Recognition of a nucleotidyl transferase domain protein by a nanobody

The target was a polymerase nucleotidyl transferase domain-containing protein from Eubacteriales, and the binder was a nanobody of 118 residues.

Target sequence: MSQNVKIYKENYENLPGRFIEKIEHDIRYLLERDIAGLKRVYLFGSCARGNVRSSSDVDLMVVTEQKISDRALAADIRWSLDEPINGVRTDVVYKNEASEGMQGVFENVVNREKKMILEVLG

Starting nanobody: EVQLVESGGGLVQPGGSLTLSCAASGFTFSSYSMAWYRQAPGKKRELVAAILKGGSTIYMDSVKGRFTISRDNAKNSVYLQMNSLRAEDTAVYYCARKGKDNGFIDSWGQGTLVTVSS

Predicted starting complex, target first:
Amino acid sequence: MSQNVKIYKENYENLPGRFIEKIEHDIRYLLERDIAGLKRVYLFGSCARGNVRSSSDVDLMVVTEQKISDRALAADIRWSLDEPINGVRTDVVYKNEASEGMQGVFENVVNREKKMILEVLG
Amino acid sequence: EVQLVESGGGLVQPGGSLTLSCAASGFTFSSYSMAWYRQAPGKKRELVAAILKGGSTIYMDSVKGRFTISRDNAKNSVYLQMNSLRAEDTAVYYCARKGKDNGFIDSWGQGTLVTVSS
Repeated sequence: MSQNVKIYKENYENLPGRFIEKIEHDIRYLLERDIAGLKRVYLFGSCARGNVRSSSDVDLMVVTEQKISDRALAADIRWSLDEPINGVRTDVVYKNEASEGMQGVFENVVNREKKMILEVLG
Repeated sequence: EVQLVESGGGLVQPGGSLTLSCAASGFTFSSYSMAWYRQAPGKKRELVAAILKGGSTIYMDSVKGRFTISRDNAKNSVYLQMNSLRAEDTAVYYCARKGKDNGFIDSWGQGTLVTVSS
């Protein structure tokens, strides 16, 4: 059974094409991985700001309901997304809903910058 | 059609060394990233090391500094040199090919058993 998801293309559609291609690959990979408790994925860093350079990476924050305890899964995701497509690599930060909701000066800056690209509904 | 055949497993004492080999056929070997995975009894299959089609290597922390992954595109082969072996390295070791378009492993070998015991 497929997950109910929403993809926020407006949050990355204006990037250069190779970044769009990488982000769409990464979304498909994360959905097919069937990560337990996956809630949302955010884009942050230069891609979220819209000021990418040729050497820029995609930076993704993967938010799950509970902390990912499956270390083998976490490692598989990282090495799979690290492999470049058209020279674009992806770095992954894992968060759970408790750590995402923390408040502070640095968290407020990151929260202002990040853009949701995938949301699991239901 | 795609075949991955592992060899080189066996019984070895702690501190010993083994070289695993994976002979590949049925595809353009140089175009694919390859990996070694292992599965110990009662545990999930897990990544050990990977070698990307561009030559970059990735190691899990537990094997870094002890294991070396390499490939020979002329021989369609990937290797895992395992040094300073420990009891926790006991597992069935699998050669794996990463799919080009989706990031998943799309082919597995049958596995070769490595037993580290005194």

The site comprised two helical stretches of the target, around H25 to E32 and R71 to D82, and the loop from E83 to I85. At the start, binder residues from the framework and all three complementarity-determining regions (CDRs) surrounded target W79, while binder K53 and K98 formed salt bridges with target E83. Numbering is sequential along each chain and follows no antibody scheme.

All structures and outcomes described here were computed, and none was measured. Each trial mutated the working design, meaning the best nanobody so far, and was judged against it.

1. K98R+F104S altered CDR3. K98 had lain against target W79 and S80 and paired with E83, while F104 had rested on target Y29, E32 and R33. The predicted interface was far less stable, and the start remained the working design. The variant could not be placed reliably. Loss of the aromatic ring, a poor fit of arginine's broader tip, or both may have been responsible.

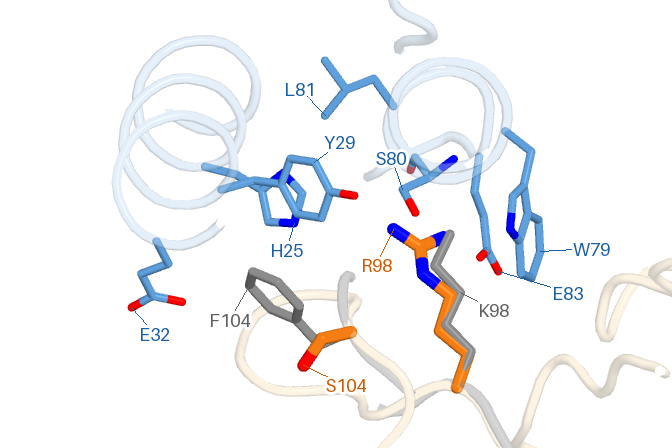
K98R+F104S laid onto the earlier pose near target Y29, W79 and E83, with old side chains gray, new ones orange and target residues blue. These views use one predicted model apiece and draw its polar contacts as dashes; only those that persist from model to model count as bonds in the text.

2. I58F+F104Y changed a CDR2 isoleucine that touched target W79 and the ring beside target Y29, E32 and R33. The variant performed better in the prediction and became the working design. F58 reached target D82 as well as W79, and Y104 hydrogen-bonded to target E32 and the Y29 backbone. Either the broader surface at 58 or the new hydroxyl could have supplied the gain.

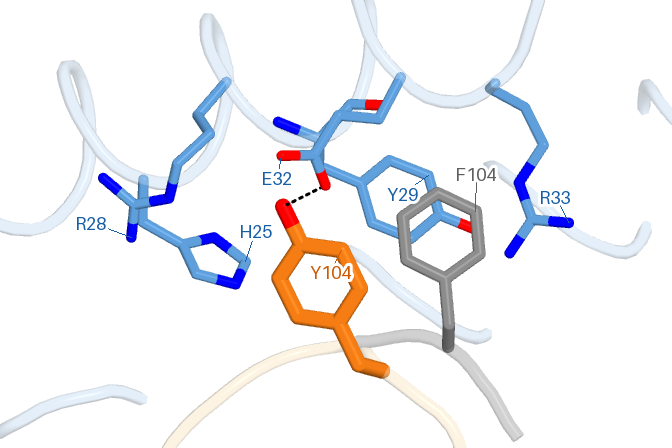
F104Y beside target Y29, E32 and R33.

3. D101Y+Y104F replaced a CDR3 aspartate that grazed target I85 and the tyrosine bonded to target Y29 and E32. The pair likely lost on predicted binding and was dropped. F104 regained its earlier contacts, Y101 only brushed target H25, and binder K98 lost a hydrogen bond to the target W79 backbone. The cost could have arisen at 101 as readily as at 104.

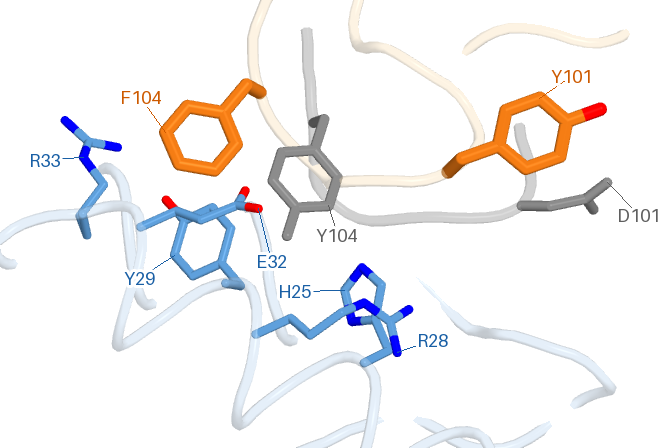
D101Y+Y104F near target H25, Y29 and E32.

4. M34T+G103S changed a CDR1 methionine at the margin of target W79 and a CDR3 glycine whose backbone bonded to target H25 and S80. Carrying both, the binder was expected to attach more firmly, and both were kept. T34 stayed marginal, whereas S103 lay against target Y29 and S80 and hydrogen-bonded to H25 and the S80 backbone. A small polar side chain plausibly suited this space between the helices, although it was not tested alone.

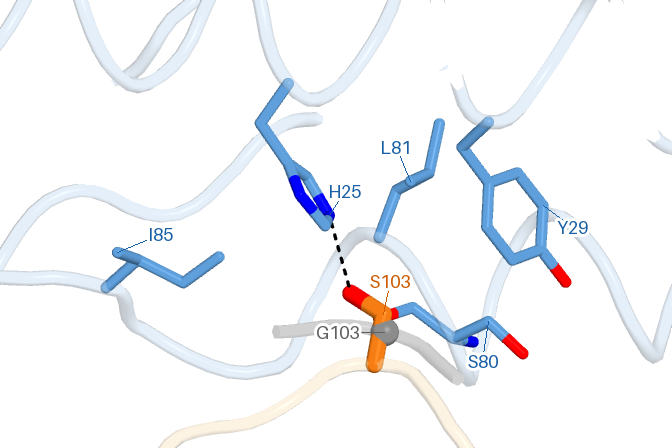
G103S among target H25, Y29 and S80.

5. Y59A+N102M replaced residues in glancing contact with target A75 and E83, respectively. Swapping them in left a far weaker predicted binder, which was set aside. A59 had no consistent partner, M102 remained peripheral, and binder D61 no longer leaned on target R71. These small changes hardly explained so large a loss. The tyrosine may have supported the nanobody's own structure around CDR2.

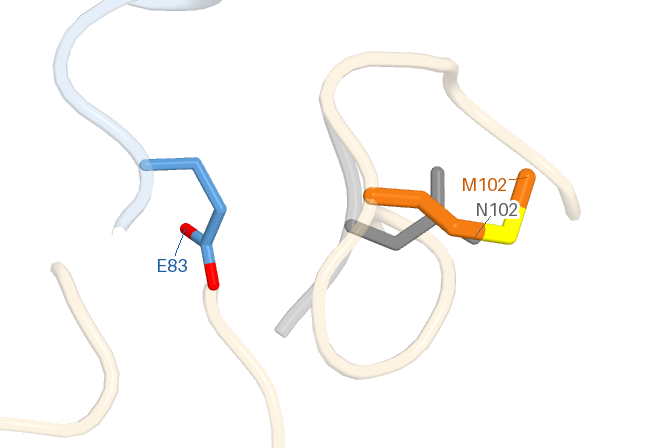
N102M beside target E83.

6. F58L+D101I removed the ring lying across target R78, W79 and D82, and an aspartate now close to the like charge of target E83. The modelled interface was far less stable, with no dependable binding geometry, and neither mutation was kept. Any relief of repulsion was apparently outweighed, perhaps because leucine could not replace the flat ring or isoleucine disturbed CDR3.

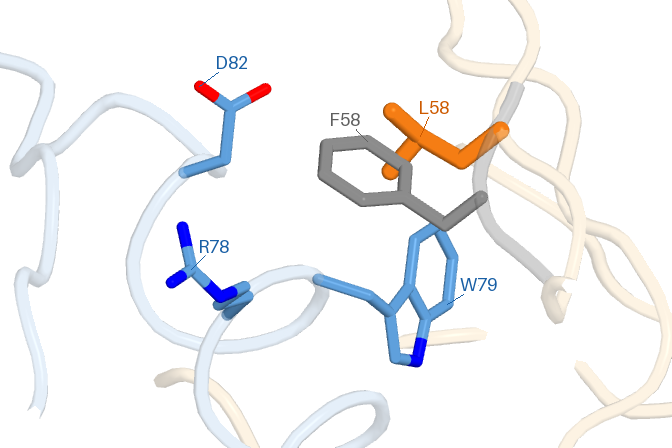
F58L beside target R78, W79 and D82.

7. T34M+N102T+Y104F changed residues that skimmed target W79 and E83, respectively, and the tyrosine that touched target Y29 and bonded to E32. The variant was predicted to perform better and became the working design. M34 and T102 made only light contact, but F104 spread across target H25, R28, Y29 and E32. The binder's S103 backbone gained a bond to target H25, and binder D101 no longer sat close to target E83. CDR3 seemed to have settled more favorably, though no single mutation could be credited.

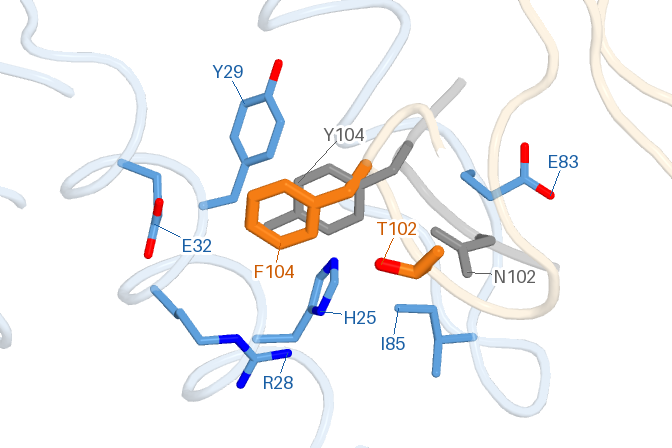
N102T+Y104F near target H25, R28, Y29, E32 and E83.

8. F58I+S103G restored starting residues in place of the ring on target R78, W79 and D82 and the serine among target H25, Y29 and S80. The pair likely lost heavily on computed binding and was discarded. I58 touched only target W79, and G103 offered only backbone hydrogen bonds. Reduced packing at these positions was the probable cause.

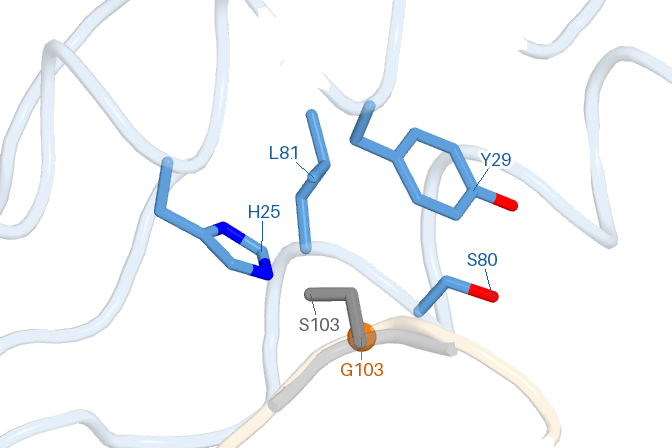
S103G among target H25, Y29 and S80.

9. S103H+F104L replaced the same serine and the ring covering target H25, R28, Y29 and E32. With these mutations, the binder was expected to attach less firmly, so the working design stood. H103 extended to target L81 and I85 and bonded to D26, but L104 made no lasting contact. The added reach at 103 apparently failed to offset the lost aromatic surface, or itself displaced its neighbor.

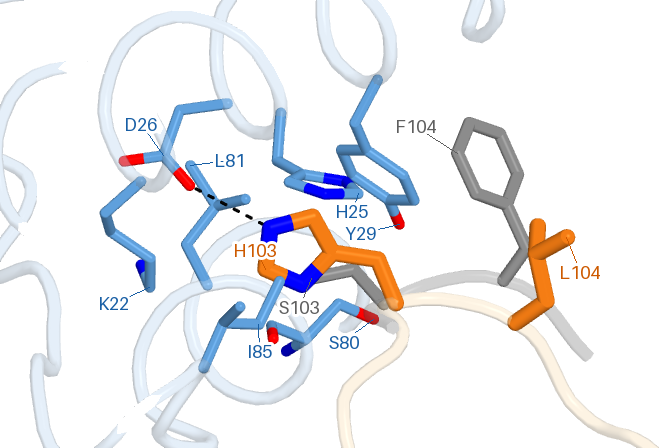
S103H+F104L near target H25, D26, Y29 and L81.

10. F58I+K98H changed the ring on target R78, W79 and D82 and the lysine that paired with target E83 and bonded to the W79 and S80 backbone. The exchange gave a much weaker binder in the model and was rejected. I58 kept only target W79. H98 made neither the salt bridge nor the backbone bonds, and binder S33 and Y37 also lost hydrogen bonds. Histidine, shorter and mostly neutral, probably could not do lysine's polar work.

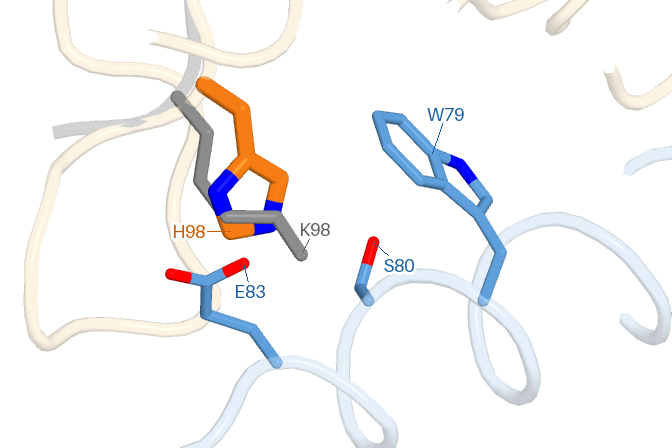
K98H beside target W79, S80 and E83.

11. K98R+D101S replaced that lysine, with its links to target W79, S80 and E83, and an aspartate at the edge of target P84 and I85. The predicted interface was less stable, and the pair was not retained. R98 reproduced the lysine's contacts and S101 stayed peripheral, but binder S33 lost its bond to target E83. Arginine may have disturbed the arrangement around that glutamate, or D101 may have helped to shape CDR3.

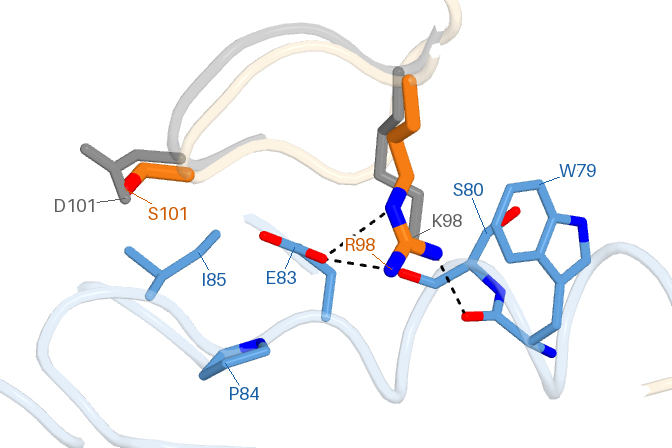
K98R+D101S near target W79, S80, E83, P84 and I85.

12. A50V+K98H changed a CDR2 alanine against target W79 and the lysine paired with target E83. The variant performed far worse in the calculation and was abandoned. No trustworthy placement emerged. Crowding of the tryptophan by branched valine may have compounded the loss of positive charge.

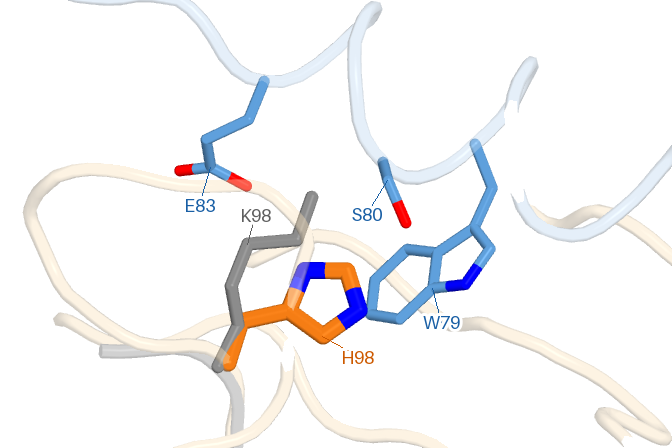
K98H laid onto the earlier pose beside target W79, S80 and E83.

13. F58R+S103R put arginines in place of the ring on target R78, W79 and D82 and the serine bonded to target H25 and S80. The pair likely lost by a wide margin on predicted binding and went no further. The complex had no well-defined arrangement. R58 might have been repelled by target R78, and R103 might have been too long for the serine's niche.

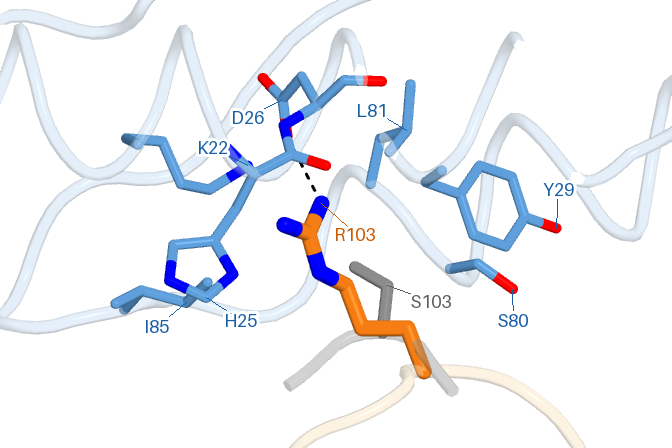
S103R near target H25, D26, Y29 and S80.

14. A35L+F58T+F104E changed a CDR1 alanine touching target W79 and the rings centered on target W79 and Y29, respectively. Carrying these, the binder was expected to attach far less firmly, and the working design was unchanged. The variant's position was uncertain. Crowding at 35, lost aromatic surface and a new negative charge near target E32 were all possible causes.

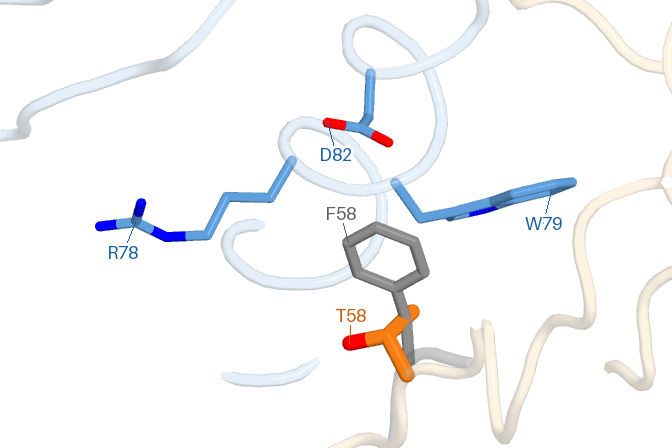
F58T laid onto the earlier pose beside target R78, W79 and D82.

15. S33N+A50V+F58Y altered the serine bonded to target E83, an alanine against target W79 and the ring spanning target R78, W79 and D82. Swapping these in left a weaker predicted binder, and none was adopted. Y58 stayed on target W79 and hydrogen-bonded to D82, but N33 and V50 merely grazed target E83. Binder positions 35 and 50 lost their packing on target W79, and binder Y37 its bond to it, suggesting that larger side chains had distorted the tryptophan's pocket.

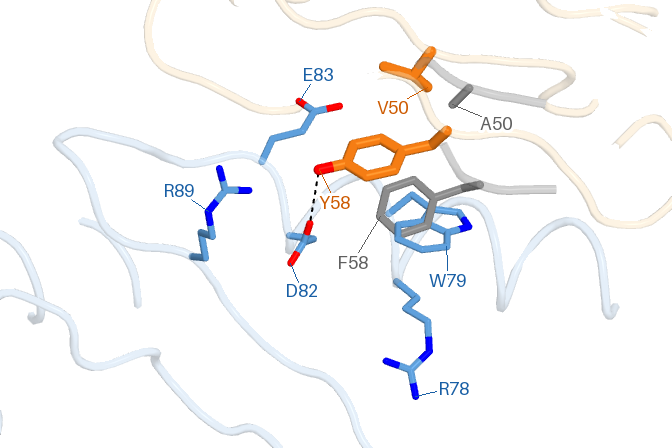
A50V+F58Y near target R78, W79, D82 and E83.

16. F58I+T102P+S103G replaced the ring on target R78, W79 and D82, a threonine lightly touching target H25, E83 and I85, and the serine bonded to target H25 and S80. The computed interface was far less stable, and the set was discarded. No reliable complex was obtained. F58I+S103G had already fared badly in trial 8, and proline may additionally have constrained the loop.

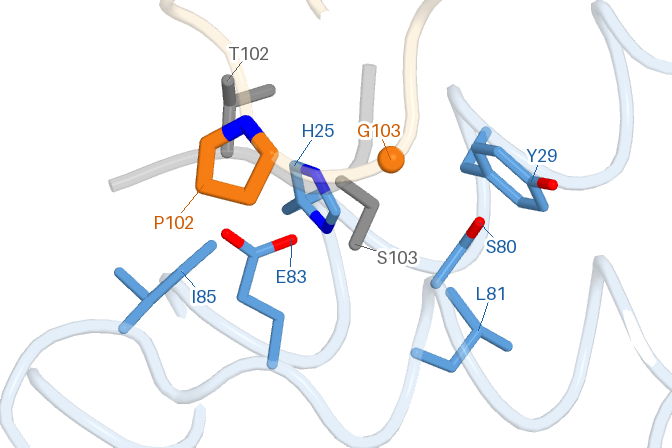
T102P+S103G near target H25, Y29, S80 and E83.

17. K98R+S103G changed the lysine paired with target E83 and the serine against target H25 and Y29, both of which bonded to the target S80 backbone. The variant was predicted to perform far worse and was not kept. Its docking was unresolved, but altering both partners of that backbone may have loosened the hold of CDR3.

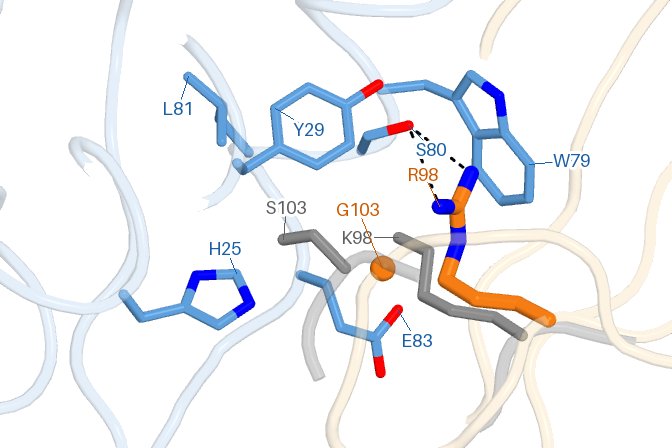
K98R+S103G near target H25, W79, S80 and E83.

The best design overall came from trial 7. It differed from the start by I58F+N102T+G103S, ranked far above it in predicted binding, and had a confidently modelled interface.

Final nanobody: EVQLVESGGGLVQPGGSLTLSCAASGFTFSSYSMAWYRQAPGKKRELVAAILKGGSTFYMDSVKGRFTISRDNAKNSVYLQMNSLRAEDTAVYYCARKGKDTSFIDSWGQGTLVTVSS

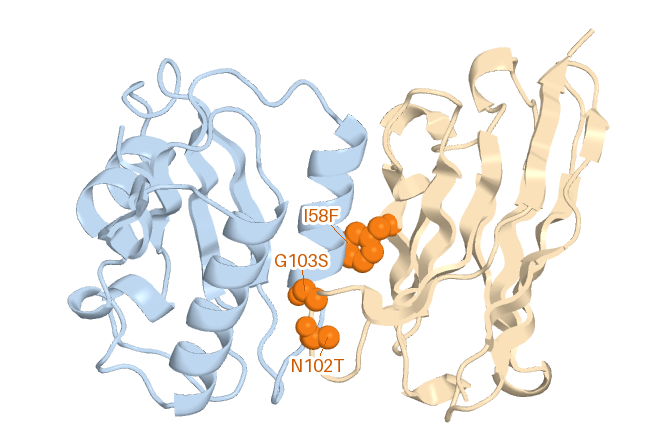
The final complex, with the target pale blue, the binder pale orange and side chains that differ from the start as orange spheres.

Taken together, the predictions favored a close enclosure of target W79 by binder A35, L47, A50, L52, F58, K98 and I105, with binder Y37 hydrogen-bonding to target W79 and D76. Small residues at 35 and 50 and phenylalanine at 58 suited this pocket. Target E83 was best met by binder S33, K53 and K98, the last also holding the target backbone, while binder D61 paired with target R71. Toward target H25 and Y29, the preferred CDR3 had a small hydrogen-bonding serine at 103 and an aromatic ring at 104, where both phenylalanine and tyrosine appeared in improved designs.

The predictions disfavored variants with extra bulk at binder 35 or 50, nonaromatic residues at 58 or 104, arginine or histidine at 98, or glycine or large side chains at 103. Variants replacing binder Y59 or D101 also lost, so light contact did not guarantee freedom to mutate. Because mutations always came in groups, each positional preference remained an inference.